A helical minibinder against a bacterial type II restriction endonuclease

The surface that the binder covers on this type II restriction endonuclease is assembled from strands, loops and the side of a helix near the C-terminus. It offers a patch of phenylalanine, leucine and isoleucine side chains, with polar and charged groups alongside. The binder is a helical protein of 81 residues.

Target sequence: FGTQAKTEGKKKPDFLFPGSEEYHAMDESGNFIFQTEKLTMLGSKTTCKDRWRQVLNEADRIPHKHLFTLQEGISDTQIQEMSDENLTLVVPKESVKTFGTFGKTHVLTLENFIKYIKSQQVS

Starting binder sequence: NNEEKTLRFLQRYAIRVIFLIIDSIARLGNKKGFIKLLGIIIKVMKKFEVSDEIIERIVLDGIRLFEKYIKELEEEKLLNQ

Co-folded model of the target and the binder:
């Protein structure tokens, strides 16, 4: 289990759901077997500050990005920029009160992110 | 019944998500951030009614993992002097 950054312009996401096997599953012709819309990725950073854009280059198959952060008080402007790039923050429930009106309605708590993953697994 | 099946599914995914976050944050070697994370994950596991026994095991495994990564980071610094 490596943590080295790739130097060839692509980075591996921290978390893939249902799992890495599904993300990489291909048939003999190189076609992906598992439905892309049922895949979820989650990056994580202690603080994201200016580095959240790095997550946008992870997990090319998955257009909707998720980033777990412990950072509090991220501005509505910055959360709007993340949302415009199809990135959703996942935060501790206690952090939600530190965000503005847009952030409060556009971030996920960790609890709600777990429920979101379940909703994608509905058959 | 469907409520029990849903709760067990959520518990399994909560535990998996939490352990993956523990591993990711522990690798950074930041003690203050890791301790804050432990408090957060305990609350999340309790929300999904994970048993105290399982919570304790996950927290202890996380601490052991953090200590492992701290040791590895210290060894890397010594080799790169």
């Amino acid at each position: 289990f490596g943590t080295q950054a790739k130097t060839e312009g692509k980075k591996k996401p921290d978390f893939l759901f249902p799992g890495s096997e599904e993300y990489h599953a291909m048939d003999e012709s190189g076609n992906f077997i598992f439905q892309t819309e049922k895949l979820t990725m989650l990056g994580s950073k202690t603080t994201c500050k200016d580095r959240w854009r790095q997550v946008l280059n992870e997990a090319d198959r998955i257009p909707h990005k998720h980033l777990f952060t412990l950072q509090e008080g991220i501005s509505d402007t910055q959360i709007q920029e993340m949302s415009d790039e199809n990135l959703t923050l996942v935060v501790p429930k206690e952090s939600v009160k530190t965000f503005g009106t847009f952030g409060k309605t556009h971030v996920l708590t960790l609890e709600n992110f777990i429920k979101y993953i379940k909703s994608q697994q509905v058959s | 019944n469907n409520e029990e099946k849903t709760l067990r599914f959520l518990q399994r995914y909560a535990i998996r998500v939490i352990f993956l976050i523990i591993d990711s944050i522990a690798r950074l070697g930041n003690k203050k951030g890791f301790i804050k994370l432990l408090g957060i994950i305990i609350k999340v596991m309790k929300k999904f009614e994970v048993s105290d026994e399982i919570i304790e095991r996950i927290v202890l495994d996380g601490i052991r993992l953090f200590e492992k990564y701290i040791k590895e980071l210290e060894e890397e610094k010594l080799l790169n002097q």

At the start, the binder's first helix lays Ala14, Val17, Leu20 and Ile21 against the nonpolar patch. Its second helix adds Leu37, Ile40, Val44 and Phe48, while its Lys36 and Lys43 pair with target Glu72 and Glu94. All structures and changes in binding described here are computed rather than measured. Each variant is made from, and compared with, the parent sequence, meaning the best design so far. Substitutions always refer to the binder.

1. With Ser24→His and Leu37→Trp in place, the binder is predicted to bind the target far worse. In the parent, Ser24 hydrogen-bonds to target Ser44, and Leu37 rests on target Phe68. The variant cannot be placed reliably on the target. Either larger ring might crowd the interface, but their effects are not separated, and neither is kept.

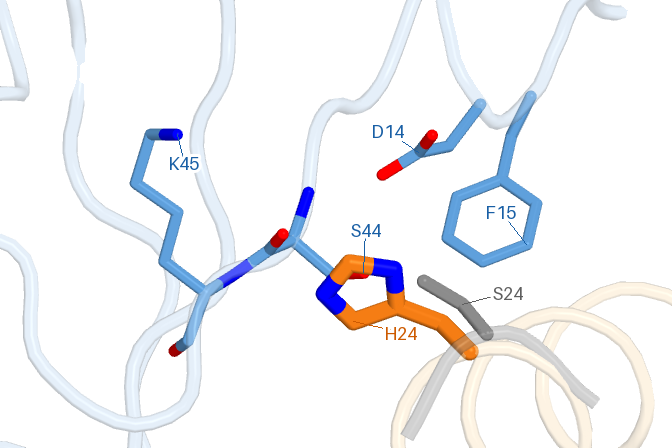
Ser24→His, overlaid on the parent's pose near target Asp14, Phe15, Ser44 and Lys45, with the old side chain gray, the new one orange and target residues blue. The close-ups each come from a single predicted structure, whose polar contacts are dashed; a bond that most other predictions lack is treated as absent in the text.

2. If the binder takes on Phe9→Glu, its engagement with the target is expected to be greatly enhanced. Phe9, in the first helix, lies against target Lys118 and Gln121. Glutamate keeps the contact with that lysine and adds a salt bridge to it, so charge pairing is a likely source of the gain. The binder also shifts, bringing its Tyr13 against target Lys118 and breaking the hydrogen bond from its Ser24 to target Ser44. This variant becomes the parent sequence.

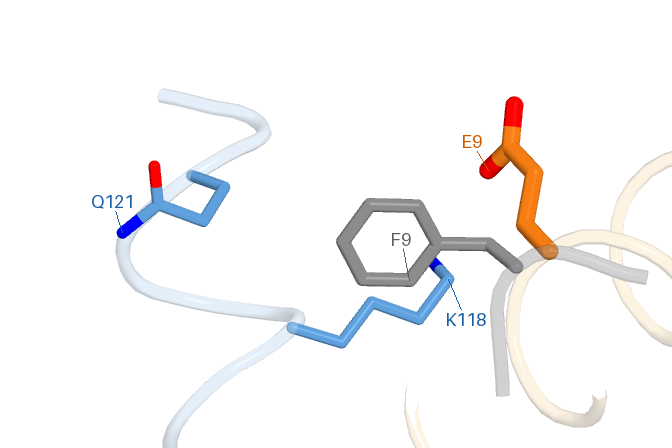
Phe9→Glu beside target Lys118 and Gln121.

3. Following Val17→Leu and Leu20→Gln, the binder is predicted to bind much less tightly. The parent's Val17 sits among target Phe15, Phe113, Ile114 and Ile117, and its Leu20 also touches that Phe15. No dependable complex emerges for the variant. Leucine may have an unsuitable shape, or glutamine may be too polar; this pair cannot decide the matter. The parent stands.

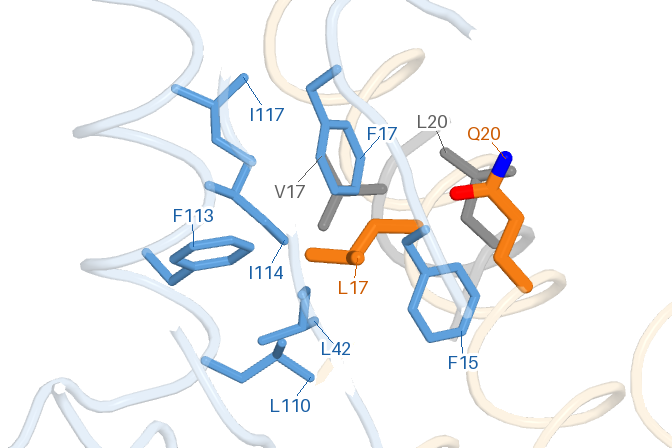
Val17→Leu and Leu20→Gln with target Phe15, Phe17, Phe113, Ile114 and Ile117.

4. Here Leu37→Met and Val44→Tyr are evaluated, and the result is a far looser binder in prediction. On the parent's second helix, Leu37 meets target Phe68, and Val44 meets target Leu110 and Glu111. The variant's placement is uncertain. A tyrosine ring may not fit where valine does, although methionine could also contribute. Both are dropped.

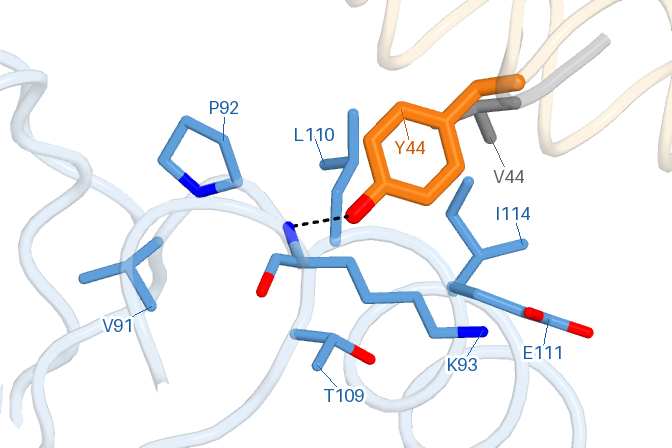
Val44→Tyr near target Pro92, Leu110, Glu111 and Ile114.

5. With Val17→Ile and Leu28→Glu in place, the modelled binder binds better. Isoleucine extends valine by one carbon while keeping its β-branch; it retains target Phe113, Ile114 and Ile117 and exchanges target Phe15 for Phe17. Farther along the first helix, Leu28 only grazes the target, whereas Glu28 hydrogen-bonds to the backbone and side chain of target Thr46. Binder Ser24 gains a bond to the backbone of target Ser44, and binder Ile25 and Leu37 reach target Lys45 and Leu70, respectively. Either substitution could account for the gain, and both pass into the new parent sequence.

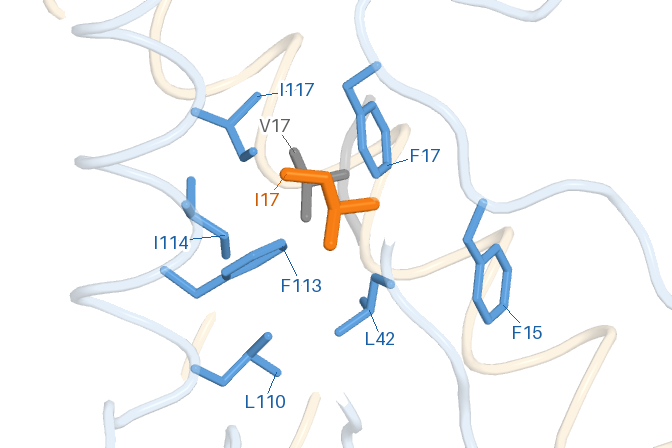
Val17→Ile among target Phe15, Phe17, Phe113, Ile114 and Ile117.

6. If the binder acquires Leu10→Lys and Ile17→Ser, its engagement is predicted to be impaired. Leu10, in the first helix, contacts target Lys115 and Lys118; lysine keeps only the latter. Serine scarcely reaches the nonpolar cluster that Ile17 occupies, and binder Leu20 loses target Phe17. Lost packing and like charges plausibly outweigh a new hydrogen bond from binder Arg16 to the backbone of target Leu16. The parent is retained.

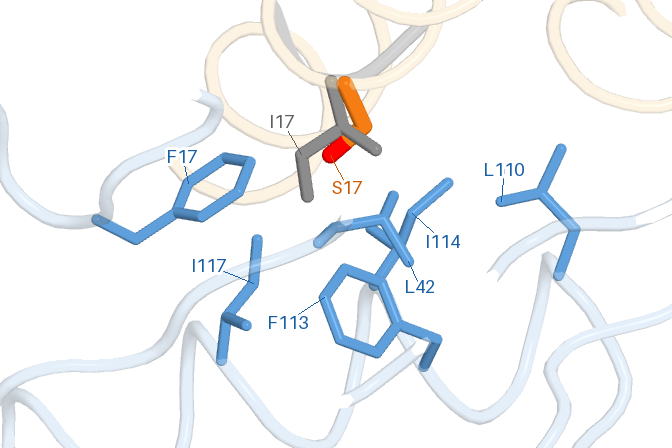
Ile17→Ser facing target Phe17, Phe113, Ile114 and Ile117.

7. Following Ile21→Phe, the binder is expected to bind far less tightly. The ring touches the same target residues as isoleucine: Leu42, Phe68 and Leu110. A turn along the helix, however, binder Ile25 leaves target Ser44 and Lys45 for Phe68, and the hydrogen bond from binder Ser24 moves from the backbone to the side chain of target Ser44. The added bulk seems to disturb the seating of the helix, and Ile21 stays.

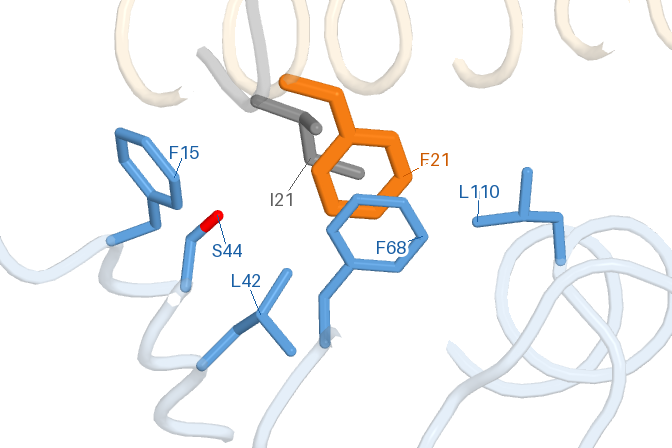
Ile21→Phe with target Leu42, Ser44, Phe68 and Leu110.

8. The substitution under evaluation is Lys77→Glu, and the resulting binder is computed to be about as tight as the parent. Position 77, on the third helix, makes no lasting contact with the target in either form, which probably explains the indifference to charge reversal. The parent keeps lysine.

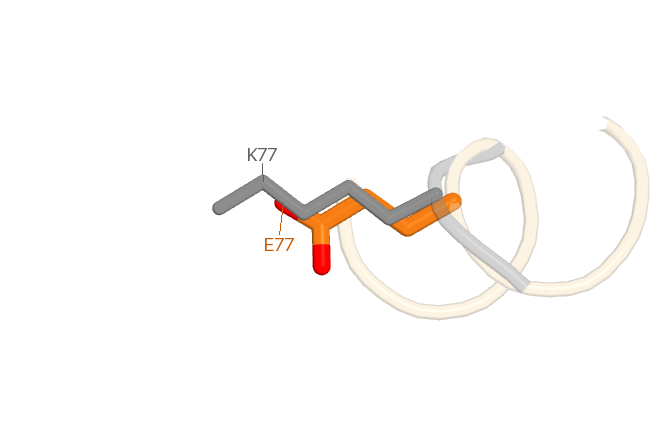
Lys77→Glu, with no target residue near enough to be drawn.

9. With Lys36→Met in place, predicted binding is about the same. The salt bridge to target Glu72 disappears, and methionine merely brushes target Leu70. Binder Arg27 also comes near the like charge of target Lys12. The bridge apparently contributes little on balance, as often happens when water competes for both partners. The substitution is not adopted.

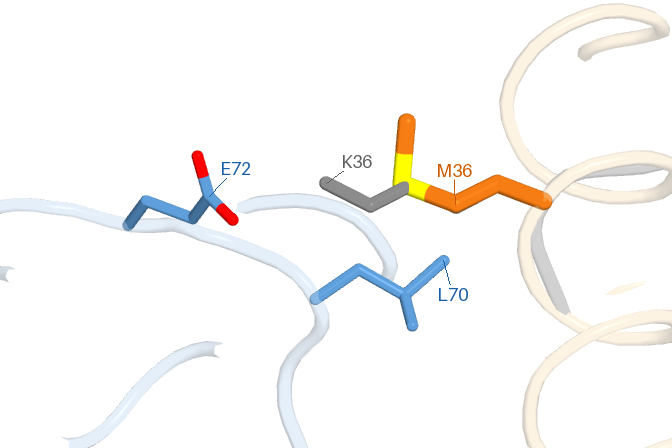
Lys36→Met beside target Leu70 and Glu72.

10. If the binder takes on Ala14→Trp and Phe48→Tyr, its modelled engagement is severely impaired. Ala14 and Phe48 converge on target Ile114 from different helices. Tryptophan spreads onto target Leu110 and Glu111, which binder Val44 loses. Tyrosine hydrogen-bonds to that Glu111 but gives up target Ile114 and Lys115, and binder Ile17 loses target Ile117. The extra volume appears to displace existing packing, though neither substitution can be singled out. Both are discarded.

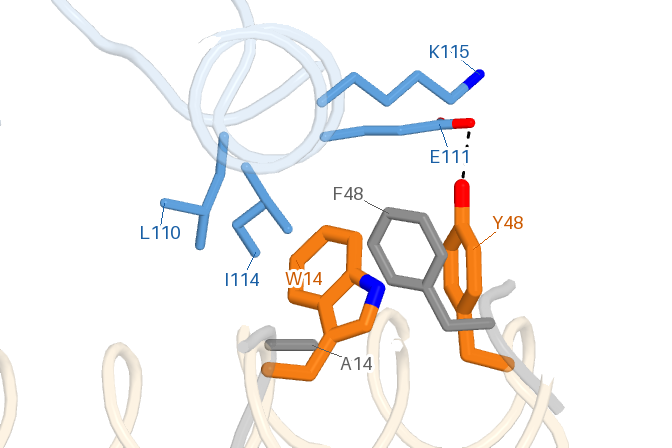
Ala14→Trp and Phe48→Tyr around target Leu110, Glu111, Ile114 and Lys115.

11. Following Ile25→Trp and Ile40→Leu, binding is predicted to be much weaker. Binder Ile25 lies along target Ser44, Lys45 and Thr46; tryptophan hydrogen-bonds to that serine and extends to target Phe68 and Leu70. Binder Leu40 keeps isoleucine's contact with target Pro92 and adds target Phe68. Meanwhile binder Ser24 and Glu28 lose their bonds to the target backbone, and binder Ile17 loses target Phe113. These losses may outweigh the additions, and the parent stands.

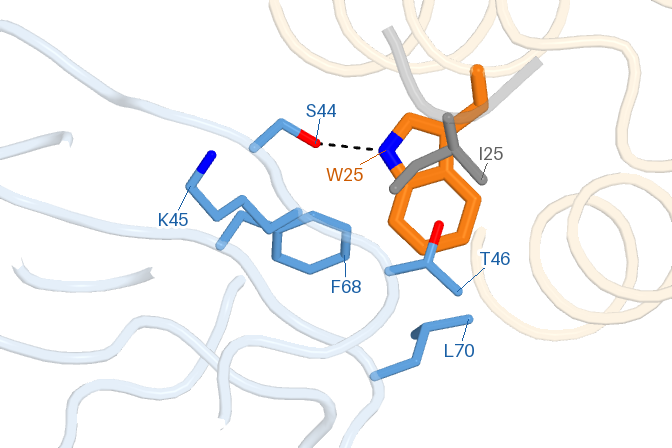
Ile25→Trp with target Ser44, Lys45, Thr46, Phe68 and Leu70.

12. It is Ile21→Tyr that is tested here, and the prediction is a far looser binder. The parent's isoleucine nestles against target Leu42, Phe68 and Leu110, whereas the variant finds no well-defined position. As with phenylalanine, the ring is probably too bulky, and burying a hydroxyl could add to the cost. Ile21 remains.

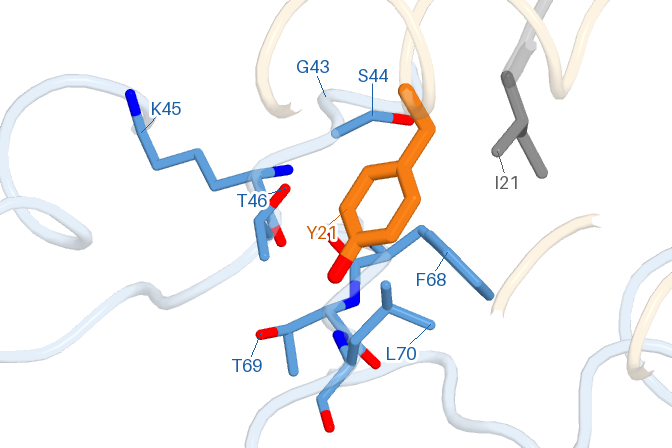
Ile21→Tyr, overlaid on the parent's pose near target Ser44, Lys45, Thr46, Phe68 and Leu70.

13. With Lys36→Tyr and Phe48→Lys in place, the binder is expected to bind far worse. The parent's Lys36 pairs with target Glu72, and its Phe48 covers target Glu111, Ile114 and Lys115. The variant's contacts cannot be assigned with confidence. Since methionine is tolerated at position 36, suspicion falls on the charge replacing the ring at 48, though tyrosine is not cleared. Neither is kept.

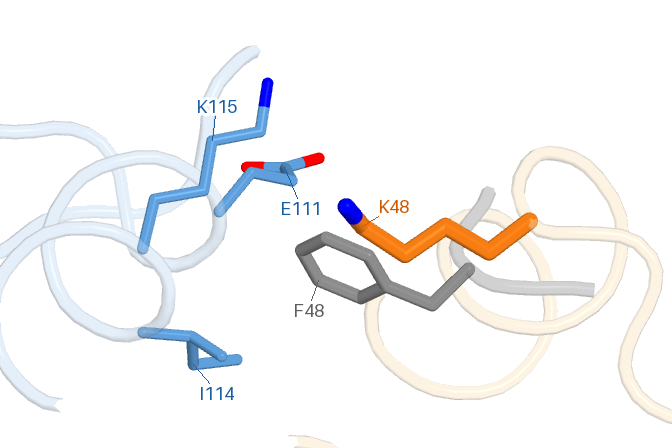
Phe48→Lys, overlaid on the parent's pose beside target Glu111, Ile114 and Lys115.

14. If the binder receives Ile17→Arg and Glu53→Lys, its computed engagement is greatly impaired. Glu53, on the third helix, has no persistent target contact, while Ile17 sits in the nonpolar cluster. The variant yields no reliable binding mode. Forcing a long, charged arginine into that cluster is the likelier cause, and the parent is unchanged.

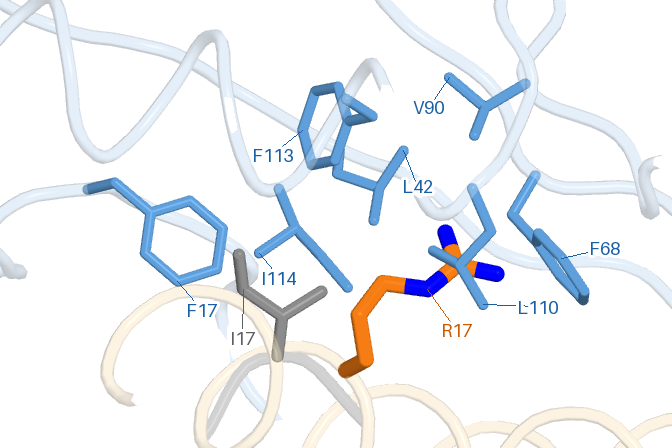
Ile17→Arg, overlaid on the parent's pose among target Phe17, Leu42, Leu110, Phe113 and Ile114.

15. Following Leu10→His, the binder is predicted to bind about as tightly as the parent. Histidine lies against target Lys115 and Lys118 just as leucine does, suggesting that these flexible side chains accept a more polar neighbour of similar size. Leu10 is retained.

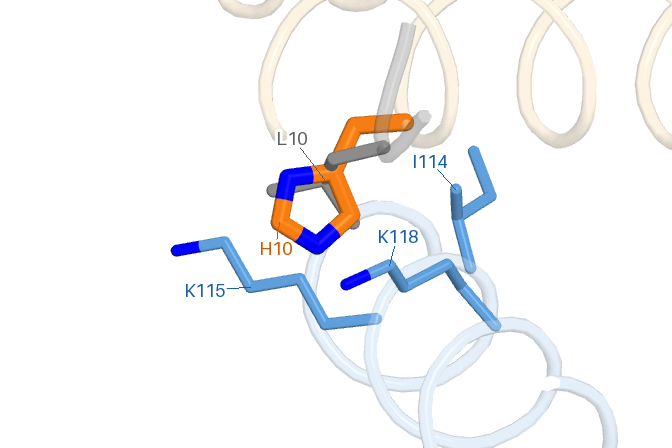
Leu10→His beside target Ile114, Lys115 and Lys118.

16. The pair evaluated is Ile17→Leu with Ile21→Trp, and the modelled binder is far looser. Leucine keeps target Ile114 but trades target Phe17, Phe113 and Ile117 for Phe15 and Leu42. Tryptophan adds target Phe15 to the contacts of Ile21. Binder Tyr13, Ala14 and Leu20 lose target Gln121, Ile114 and Phe17, respectively, as though the first helix were being levered away. Both substitutions may contribute, and both are dropped.

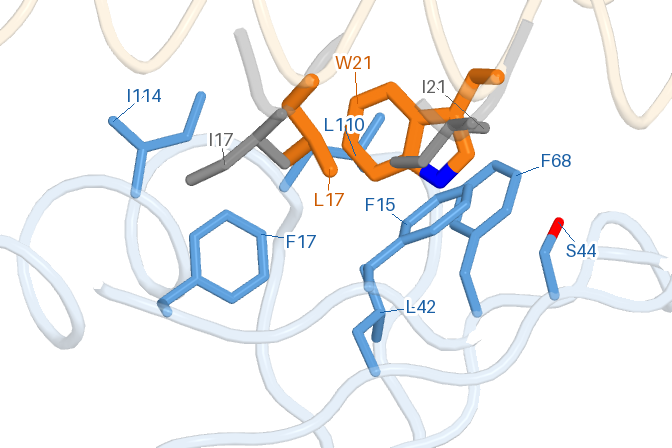
Ile17→Leu and Ile21→Trp with target Phe15, Phe17, Leu42, Phe68, Leu110 and Ile114.

17. With Leu20→Gln in place, the binder is predicted to bind about equally well. Leucine touches target Phe15 and Phe17, and glutamine keeps the former. Binder Tyr13 picks up target Phe17 as binder Ile17 releases it, and binder Ser24 loses its bond to the target backbone. This tolerance points to Val17→Leu as the main liability in variant 3, although the parent there is different. Glutamine is not carried forward.

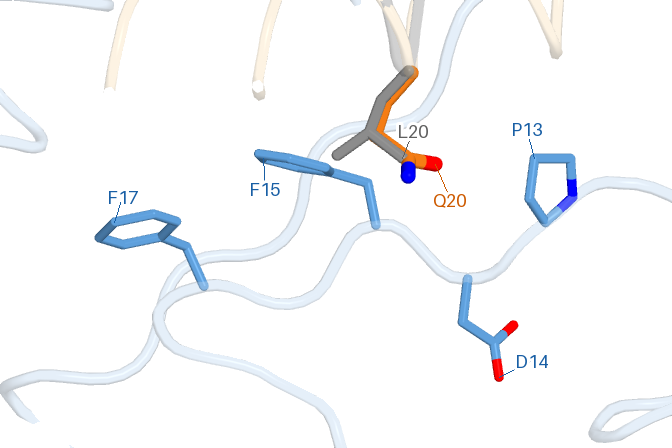
Leu20→Gln near target Pro13, Asp14, Phe15 and Phe17.

18. If the binder takes on Leu20→Arg and Phe48→Trp, its engagement is expected to be roughly preserved. Arginine keeps target Phe15, loses target Phe17 and hydrogen-bonds to the backbone of target Leu16. Tryptophan covers target Glu111, Ile114 and Lys115 as phenylalanine does. Gains elsewhere, such as binder Ile17 reaching target Phe15, may offset losses, such as binder Ile21 leaving target Leu110. The parent stands.

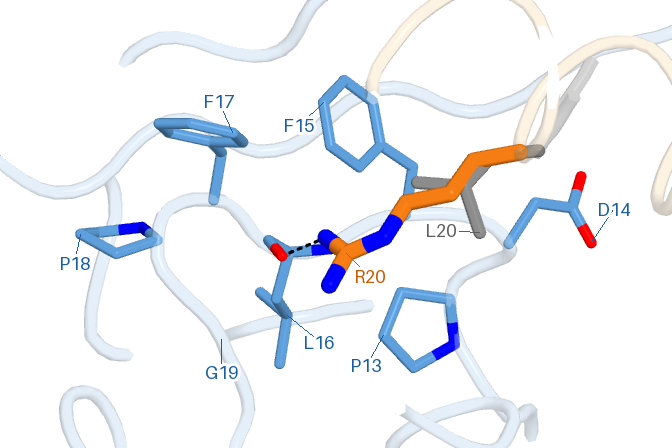
Leu20→Arg beside target Phe15, Leu16, Phe17 and Pro18.

The best design overall is variant 5, which carries Phe9→Glu, Val17→Ile and Leu28→Glu. Its interface is modelled with confidence, and it is predicted to bind far better than the starting binder.

Final binder sequence: NNEEKTLRELQRYAIRIIFLIIDSIAREGNKKGFIKLLGIIIKVMKKFEVSDEIIERIVLDGIRLFEKYIKELEEEKLLNQ

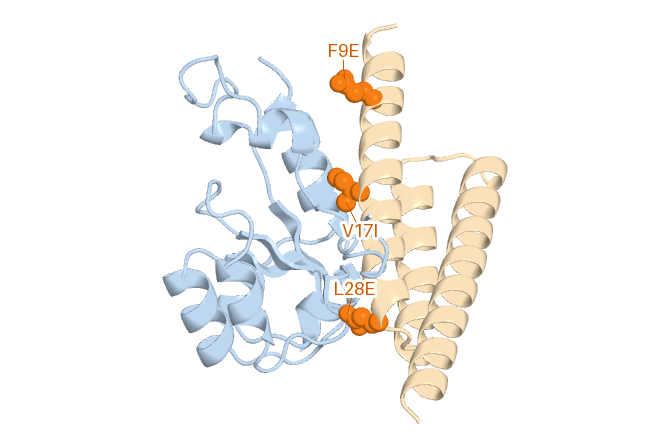
The whole final complex, with the target pale blue, the binder pale orange and the substituted side chains Glu9, Ile17 and Glu28 as orange spheres.

The predictions favour a binder whose first helix presents compact nonpolar side chains at the centre of the interface. Isoleucine at binder position 17 suits target Phe17, Phe113, Ile114 and Ile117, and valine is also accommodated. Isoleucine at 21 suits target Leu42, Phe68 and Leu110. On either side, the favoured contacts are polar: glutamate at 9 pairs with target Lys118, and glutamate at 28, introduced only together with Ile17, bonds to target Thr46. The second helix completes the cover with Leu37, Ile40, Val44 and an aromatic ring at 48 that stays on target Ile114.

Binder positions 10, 20, 36 and 77 each accept a different kind of side chain with little predicted effect. The clearest thing to avoid is an aromatic ring at 21. Paired substitutions also caution, less directly, against leucine, serine or arginine at 17, lysine at 48, and large rings at 14, 24, 25, 37 and 44. On this surface, the predictions favour a close fit at the centre over added bulk, even when a larger side chain touches more of the target.